Substitutions in a minibinder against a DUF3558 domain-containing protein

The target was the DUF3558 domain-containing protein from Williamsia sp. Leaf354.

Target sequence: MFVAVISASLAACSTGVPASGGDPTFTPTSQQQVQDTVVEMYRETLDKLPPGYAFDGSRYSSTGNTVDCDDNATNDHLSPVRYSSYRDMKVPDGIPVEGLVEKLGTIWKSLGWSVDERDGFPEPNRFATAPDGYSIHAIVGRPDGYPPALVAGSACFDGKLADKNIQVPAVLRSNE

Starting binder sequence: MKMKEYEFKSEEEAKEILEKLDKKDISYVPYPSDGDDIDNIIVVDENKDYFADNAEDLLEALD

Here is the predicted structure of the unmutated complex.
């Protein structure tokens, strides 16, 4: 099939007027801005962690993923896209993997984001909704003993802004 | 090359594949859904290559 699409609840309800942060209407100005915001969400999370933690994207796409929001992409030249970026959590030696997902959820609540647990995913899991149509989540590492994986991403935005060639930092470290 | 993405046709298909991945100790990252649905999965296995073009073939390969 053509494109994996995740949409609907993250789609912006447009009022036809661009708005600043805190408005559910999502109208970024560029793919670069979307990617920078996602990186900043990871940075904000890391800023609440002690030294020695990292979010490592090295085994995933170096640009992240930009995919169509529409299951069928019926509006090809106007089809909205969404962006996501994956990272593995790295921790200092001796830190157990148990409790890390819960800790992340606590951090996201402290940032003022809405945090939920979802029954359809392996437990523990934490899904955070940030302002401005962005989200981040973490799910227990699989198989057992693997660190959590994180996914951060955007709501749907104008497909004309899509640019699949913009690199993101390979590794983000706490206290950098 | 490090990951392969699959689009699922139903929640039942997704759950069956996730159970088989867990049973085989294969690492995966579920995508966020637009609700409670799981629309995609990333299968990440540094030493294995699951050559399936779609979720149906992946399910068969995981038996």
């Amino acid at each position: 099939m053509f494109v994996a699409v995740i949409s609907a609840s993250l789609a912006a309800c447009s009022t036809g007027v661009p708005a600043s942060g805190g408005d559910p209407t999502f109208t970024p100005t560029s793919q670069q801005q979307v990617q920078d915001t996602v990186v900043e969400m990871y940075r904000e999370t890391l800023d609440k962690l002690p030294p020695g933690y990292a979010f490592d994207g090295s085994r995933y796409s170096s640009t992240g993923n930009t995919v169509d929001c529409d299951d069928n992409a019926t509006n090809d030249h106007l089809s909205p896209v969404r962006y996501s970026s994956y990272r593995d959590m790295k921790v200092p030696d001796g830190i157990p993997v148990e409790g890390l997902v819960e800790k992340l959820g606590t951090i996201w609540k402290s940032l003022g984001w809405s945090v939920d647990e979802r029954d359809g995913f392996p437990e523990p899991n934490r899904f955070a909704t940030a302002p401005d149509g962005y989200s981040i989540h973490a799910i227990v590492g699989r198989p057992d003993g693997y660190p959590p994986a994180l996914v951060a991403g955007s709501a749907c935005f104008d497909g004309k802004l899509a640019d699949k060639n913009i690199q993101v930092p390979a590794v983000l470290r706490s206290n950098e | 090359m490090k990951m392969k993405e699959y689009e699922f046709k139903s929640e039942e298909e997704a759950k069956e594949i996730l159970e088989k991945l867990d049973k085989k100790d294969i690492s995966y990252v579920p995508y966020p859904s637009d609700g409670d649905d799981i629309d995609n999965i990333i299968v990440v296995d540094e030493n294995k290559d699951y050559f399936a073009d779609n979720a149906e073939d992946l399910l068969e390969a995981l038996d």

Every structure and every effect of a sequence change was inferred by computation, and none was measured.

1. Predicted affinity for the target after D36K was reduced. The substitution reversed a charge in a binder loop. Neither the starting design nor the variant could be placed reliably on the target, so no contact explained the drop.

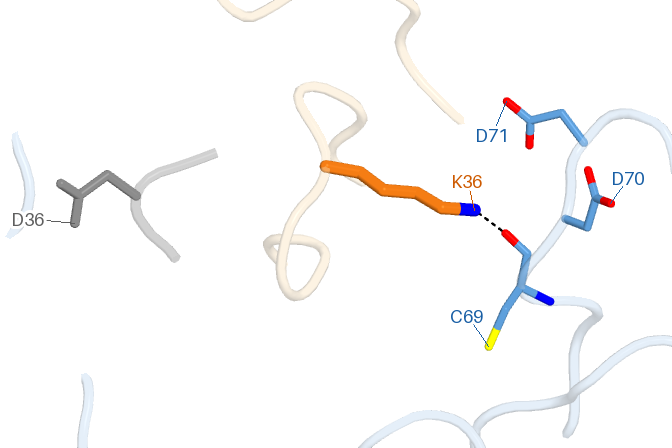
D36K near target Cys69, Asp70 and Asp71, with the old binder laid onto the new pose, the old side chain gray, the new one orange and target residues blue. Each close-up shows one of several predicted models, with close polar atoms joined by dashes; the text counts only contacts that most of the models share.

2. The computed affinity conferred by S27D/I42H trailed that of the running best, still the starting design. The binder gained an acid in a loop and traded a hydrophobic side chain in its third strand for a more polar ring. Its placement stayed uncertain.

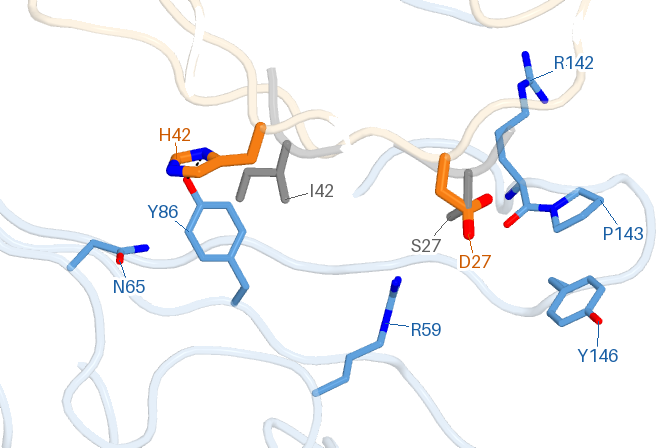
S27D/I42H with target Arg59, Asn65, Tyr86, Arg142, Pro143 and Tyr146.

3. With the running best as the baseline, E7D/E46L lowered predicted affinity. One binder loop acid was shortened and another became hydrophobic. Again there was no dependable binding mode from which to read a cause.

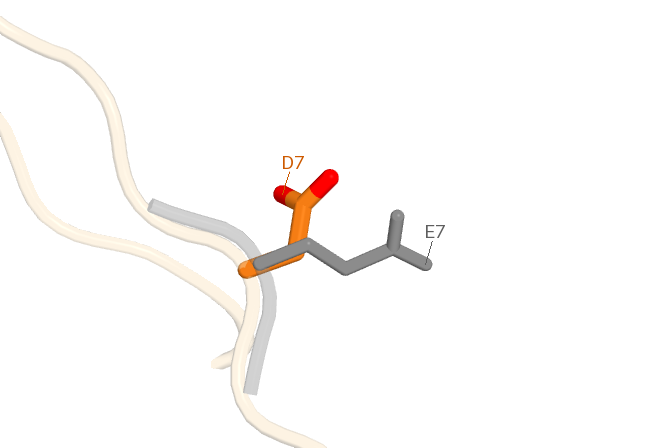
E7D, with the old binder laid onto the new pose and no target residue near enough to draw.

4. Following S27D/E46R, the target was expected to be bound worse than by the running best. These binder loop substitutions added a negative charge and reversed another, leaving the pose unresolved. Both variants carrying Asp27 had now lost ground, though neither tested it alone.

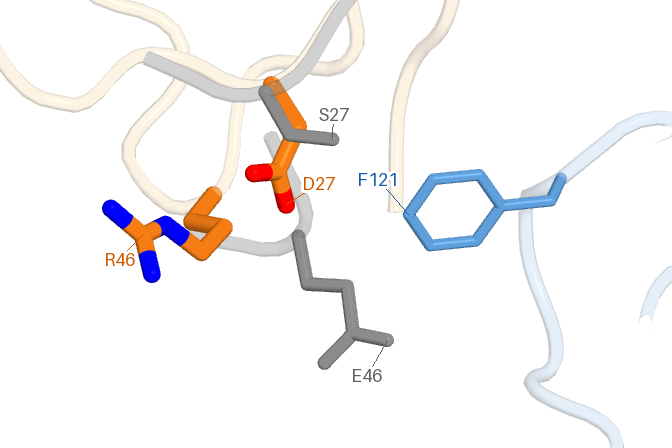
S27D/E46R and target Phe121, with the old binder laid onto the new pose.

5. Our model estimated that Y31E/I42M boosted binding, and a well-defined pose appeared for the first time. Glu31, on the binder's second strand, hydrogen-bonded to target Tyr86 and lay against it, while Met42 on the third strand touched the same residue. A tyrosine offers both a hydroxyl for a carboxylate and a ring for a flexible hydrophobic chain, which may explain the fit. The two substitutions shared the credit and were carried forward.

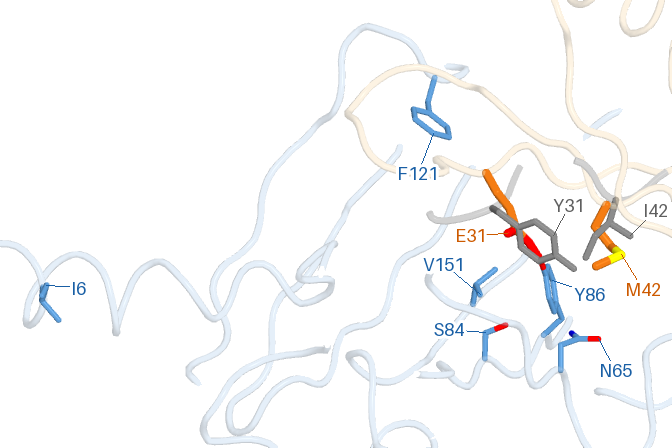
Y31E/I42M with target Ile6, Asn65, Ser84, Tyr86, Phe121 and Val151.

6. With S33F, the binder was predicted to grip the target better. Ser33, in a binder loop, had only grazed target Arg82, whereas Phe33 settled against target Cys69, Arg82 and Cys156. Binder Met42 also picked up target Tyr60. The larger ring probably covered surface that serine could not reach, and it joined the running best.

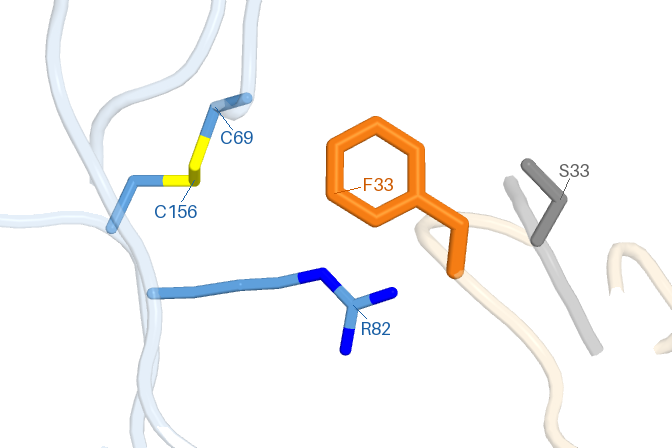
S33F with target Cys69, Arg82 and Cys156.

7. Modelled affinity for the target after Y28Q was sharply reduced. Tyr28, on the binder's second strand, had both hydrogen-bonded to target Arg142 and rested against it. With glutamine, the binder no longer had a reliable pose. Glutamine can also form hydrogen bonds, so the tyrosine's ring and particular shape probably mattered.

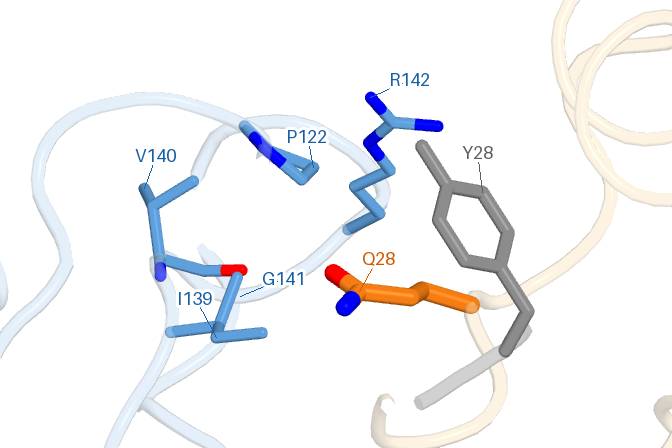
Y28Q with target Pro122, Ile139, Val140, Gly141 and Arg142.

8. The predicted affinity conferred by Y28W/V44W fell far short of that of the running best. Binder Tyr28 had engaged target Arg142, and Val44, on the binder's third strand, had sat against target Arg59 and Tyr60. With two tryptophans the pose became uncertain. Either might have been too bulky, so it remained open whether another aromatic could serve at position 28.

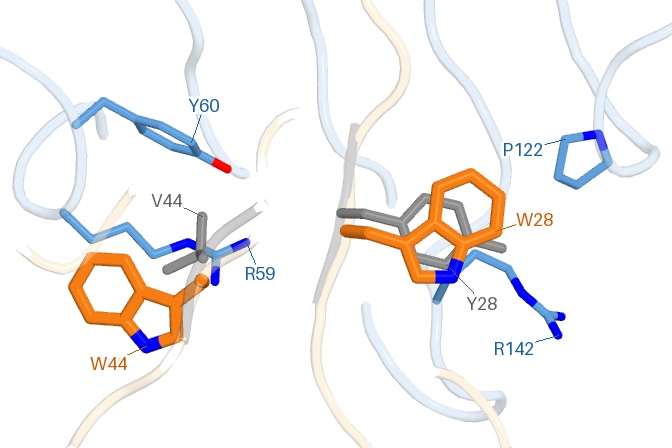
Y28W/V44W with target Arg59, Tyr60, Pro122 and Arg142.

9. Against the running best, E31L/N40Q greatly lowered computed affinity and left no clear pose. Binder Glu31 had formed a salt bridge to target Arg82 and a hydrogen bond to Tyr86, while contacting target Tyr86, His137 and Val151. Asn40, on the binder's third strand, had only brushed target Arg82 and Tyr86. Leucine can make neither polar bond, so it was the likelier cause, although it was not tested separately.

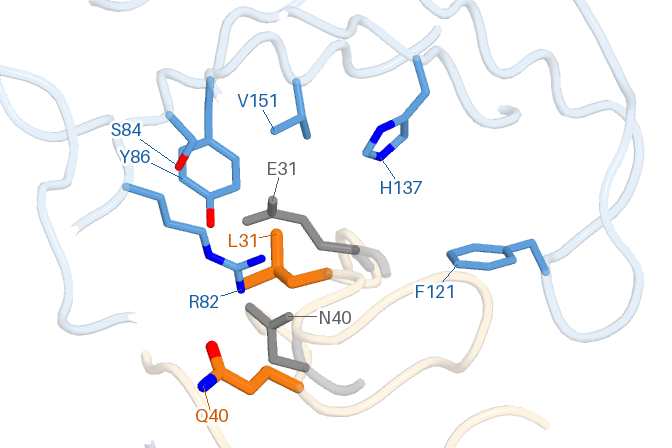
E31L/N40Q with target Arg82, Ser84, Tyr86, Phe121, His137 and Val151.

10. Following D25K, the target was predicted to be bound better than by the running best. Asp25, in a binder loop, had leaned on target Pro143, whereas Lys25 made a backbone hydrogen bond to target Tyr146. Binder Ser27 gained contact with that tyrosine, and binder Tyr28 gained a backbone-to-backbone hydrogen bond with target Arg142 and contact with Pro143.

In exchange, the binder lost hydrogen bonds from Ser27 to target Arg142 and from Pro30 to target His137, along with the salt bridge from Glu31 to target Arg82. Lysine formed no salt bridge, so the gain seemed to come from the binder resettling along this target loop. D25K was kept.

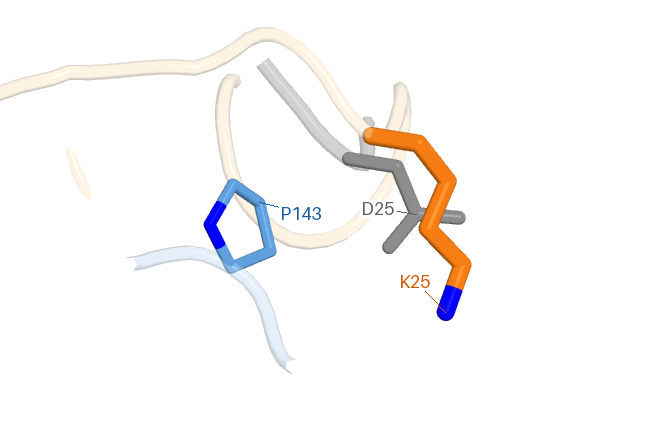
D25K with target Pro143.

11. Our model estimated that I26V/F33E left binding about the same. Binder loop position 26 stayed at the margin, with valine grazing target Arg142 and Pro143 where isoleucine had grazed Pro143 and Tyr146. Binder Phe33 had touched target Cys69 and made a backbone hydrogen bond to Arg82, whereas Glu33 sat near the like charge of target Asp71. A new contact between binder Asp36 and target Arg118 may have compensated. Phenylalanine thus appeared replaceable in this setting, but the running best was unchanged.

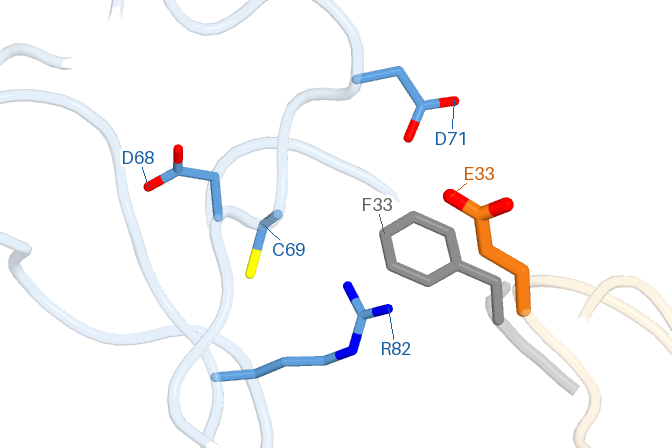
F33E with target Asp68, Cys69, Asp71 and Arg82.

12. With M3P, the binder was expected to grip the target worse. Met3, on the binder's first strand, had reached target Tyr60 and Ser61. Proline kept only Tyr60, although binder Phe33 regained contact with target Arg82. Proline is shorter and lacks a backbone NH, so it may have both covered less surface and disturbed the strand. It was not kept.

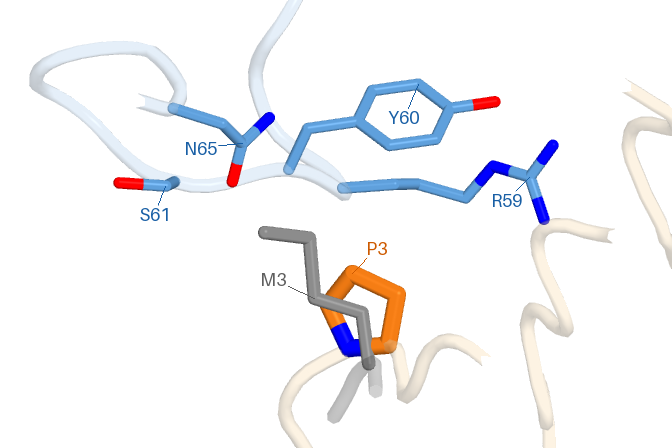
M3P with target Arg59, Tyr60, Ser61 and Asn65.

13. Predicted affinity for the target after L21W was greatly reduced, and the pose was no longer reliable. Leu21, in the binder's first helix, had scarcely reached target Pro143, so lost contacts explained little. The large indole may instead have upset the binder's own packing.

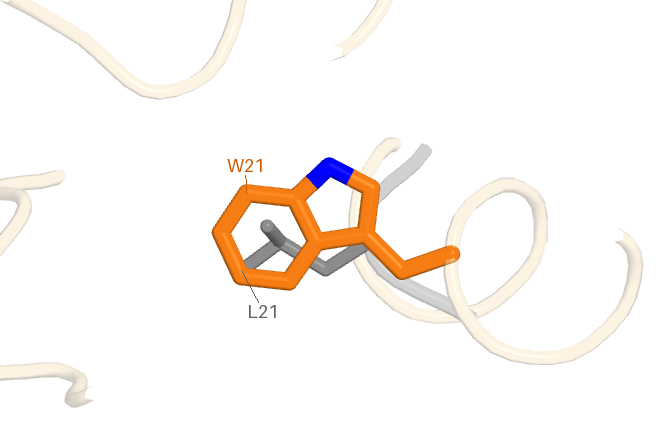
L21W, with no target residue near enough to draw.

14. The modelled affinity conferred by D22M/D37S lagged far behind that of the running best, with no settled pose. Asp22, in the binder's first helix, had formed a salt bridge with target Arg142, which neutral methionine cannot do. Binder loop residue Asp37 had only skimmed target Phe121. The missing salt bridge was the more plausible cause, but the pair could not prove it.

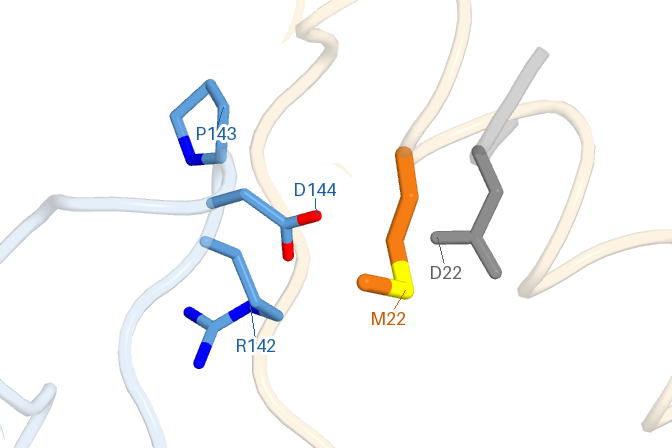
D22M with target Arg142, Pro143 and Asp144.

15. Relative to the running best, L18M/V29I raised predicted affinity. Position 18, in the binder's first helix, made no lasting target contact before or after. On the binder's second strand, Val29 had contacted target Tyr86 and Ala149, and Ile29 kept both while adding Tyr60.

Binder Phe33 gained contact with target Arg82, while binder Met3, Glu31 and Val44 lost target Ser61, Val151 and Tyr60, respectively. Isoleucine's extra carbon plausibly filled the space between the target tyrosines better, though Met18 could have helped indirectly. Both substitutions were carried forward.

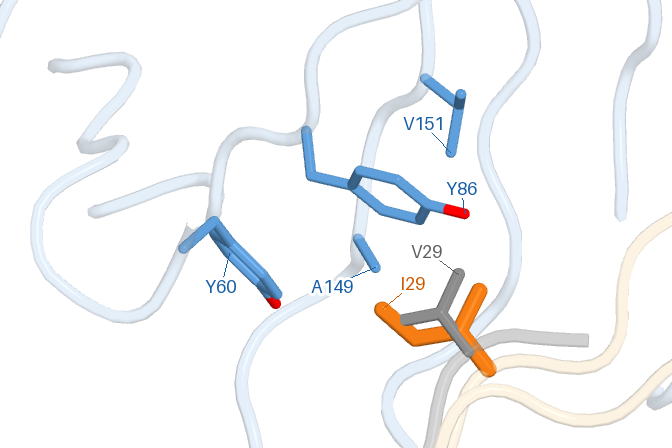
V29I with target Tyr60, Tyr86, Ala149 and Val151.

16. Following L21V/D22Y, the target was expected to be bound far worse than by the running best, and the pose became indeterminate. In the binder's first helix, valine replaced a leucine that had just brushed target Pro143, and tyrosine replaced the acid paired with target Arg142. Losing that charge fitted variant 14, but position 21 had also proved sensitive alone, so either substitution could have been responsible.

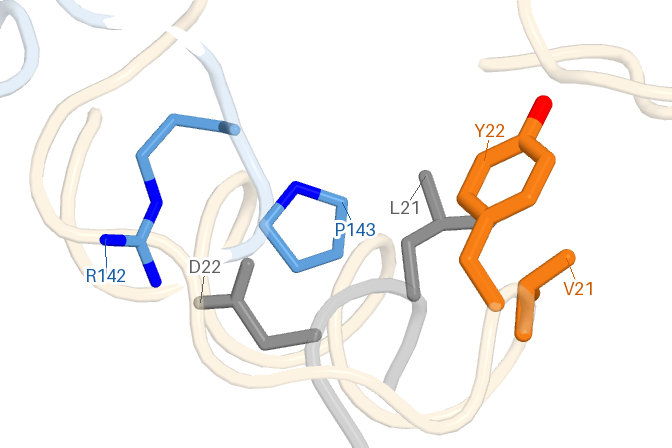
L21V/D22Y with target Arg142 and Pro143, the variant laid onto the earlier design's pose.

The best design overall was variant 15, carrying L18M/D25K/V29I/Y31E/S33F/I42M. It had a well-defined modelled interface and was predicted to bind far better than the starting design.

Final binder sequence: MKMKEYEFKSEEEAKEIMEKLDKKKISYIPEPFDGDDIDNIMVVDENKDYFADNAEDLLEALD

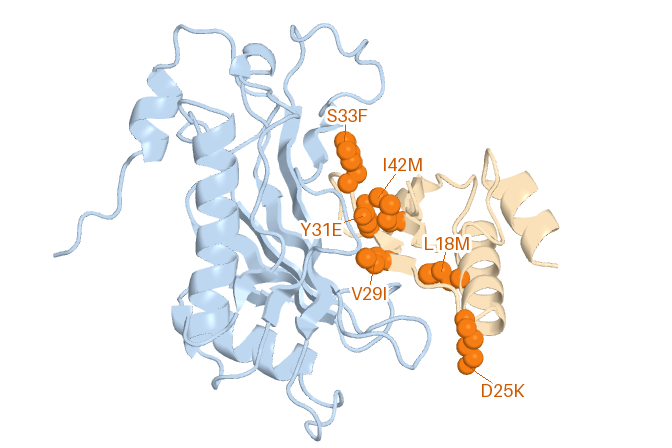
The final complex, with the target pale blue, the binder pale orange and side chains that differ from the start as orange spheres.

The predictions favored a binder whose second strand and neighboring loops carried the interface. Target Arg142 was best served by a tyrosine at binder position 28 and an acid at 22. Target Tyr60, Tyr86 and Ala149 suited a branched hydrophobic residue at binder position 29, with Glu31 supplying a hydrogen bond to Tyr86. Lysine was preferred to aspartate at binder position 25, beside target Tyr146. At 33, near target Cys69 and Arg82, phenylalanine beat serine, although glutamate was tolerated alongside I26V.

Other contacts supported this core. Binder Pro30, Pro32 and Ile38, never varied, covered the patch around target Phe121. Binder Asp36 formed a salt bridge with target Arg118, Ser27 and Val44 met target Arg59, and Met3 met target Tyr60.

As single substitutions, the predictions argued against glutamine at binder position 28, tryptophan at 21, proline at 3 and lysine at 36. On the weaker evidence of paired substitutions, they also disfavored removing the acids at 22 or 31, adding one at 27, and placing tryptophans at 28 and 44 together.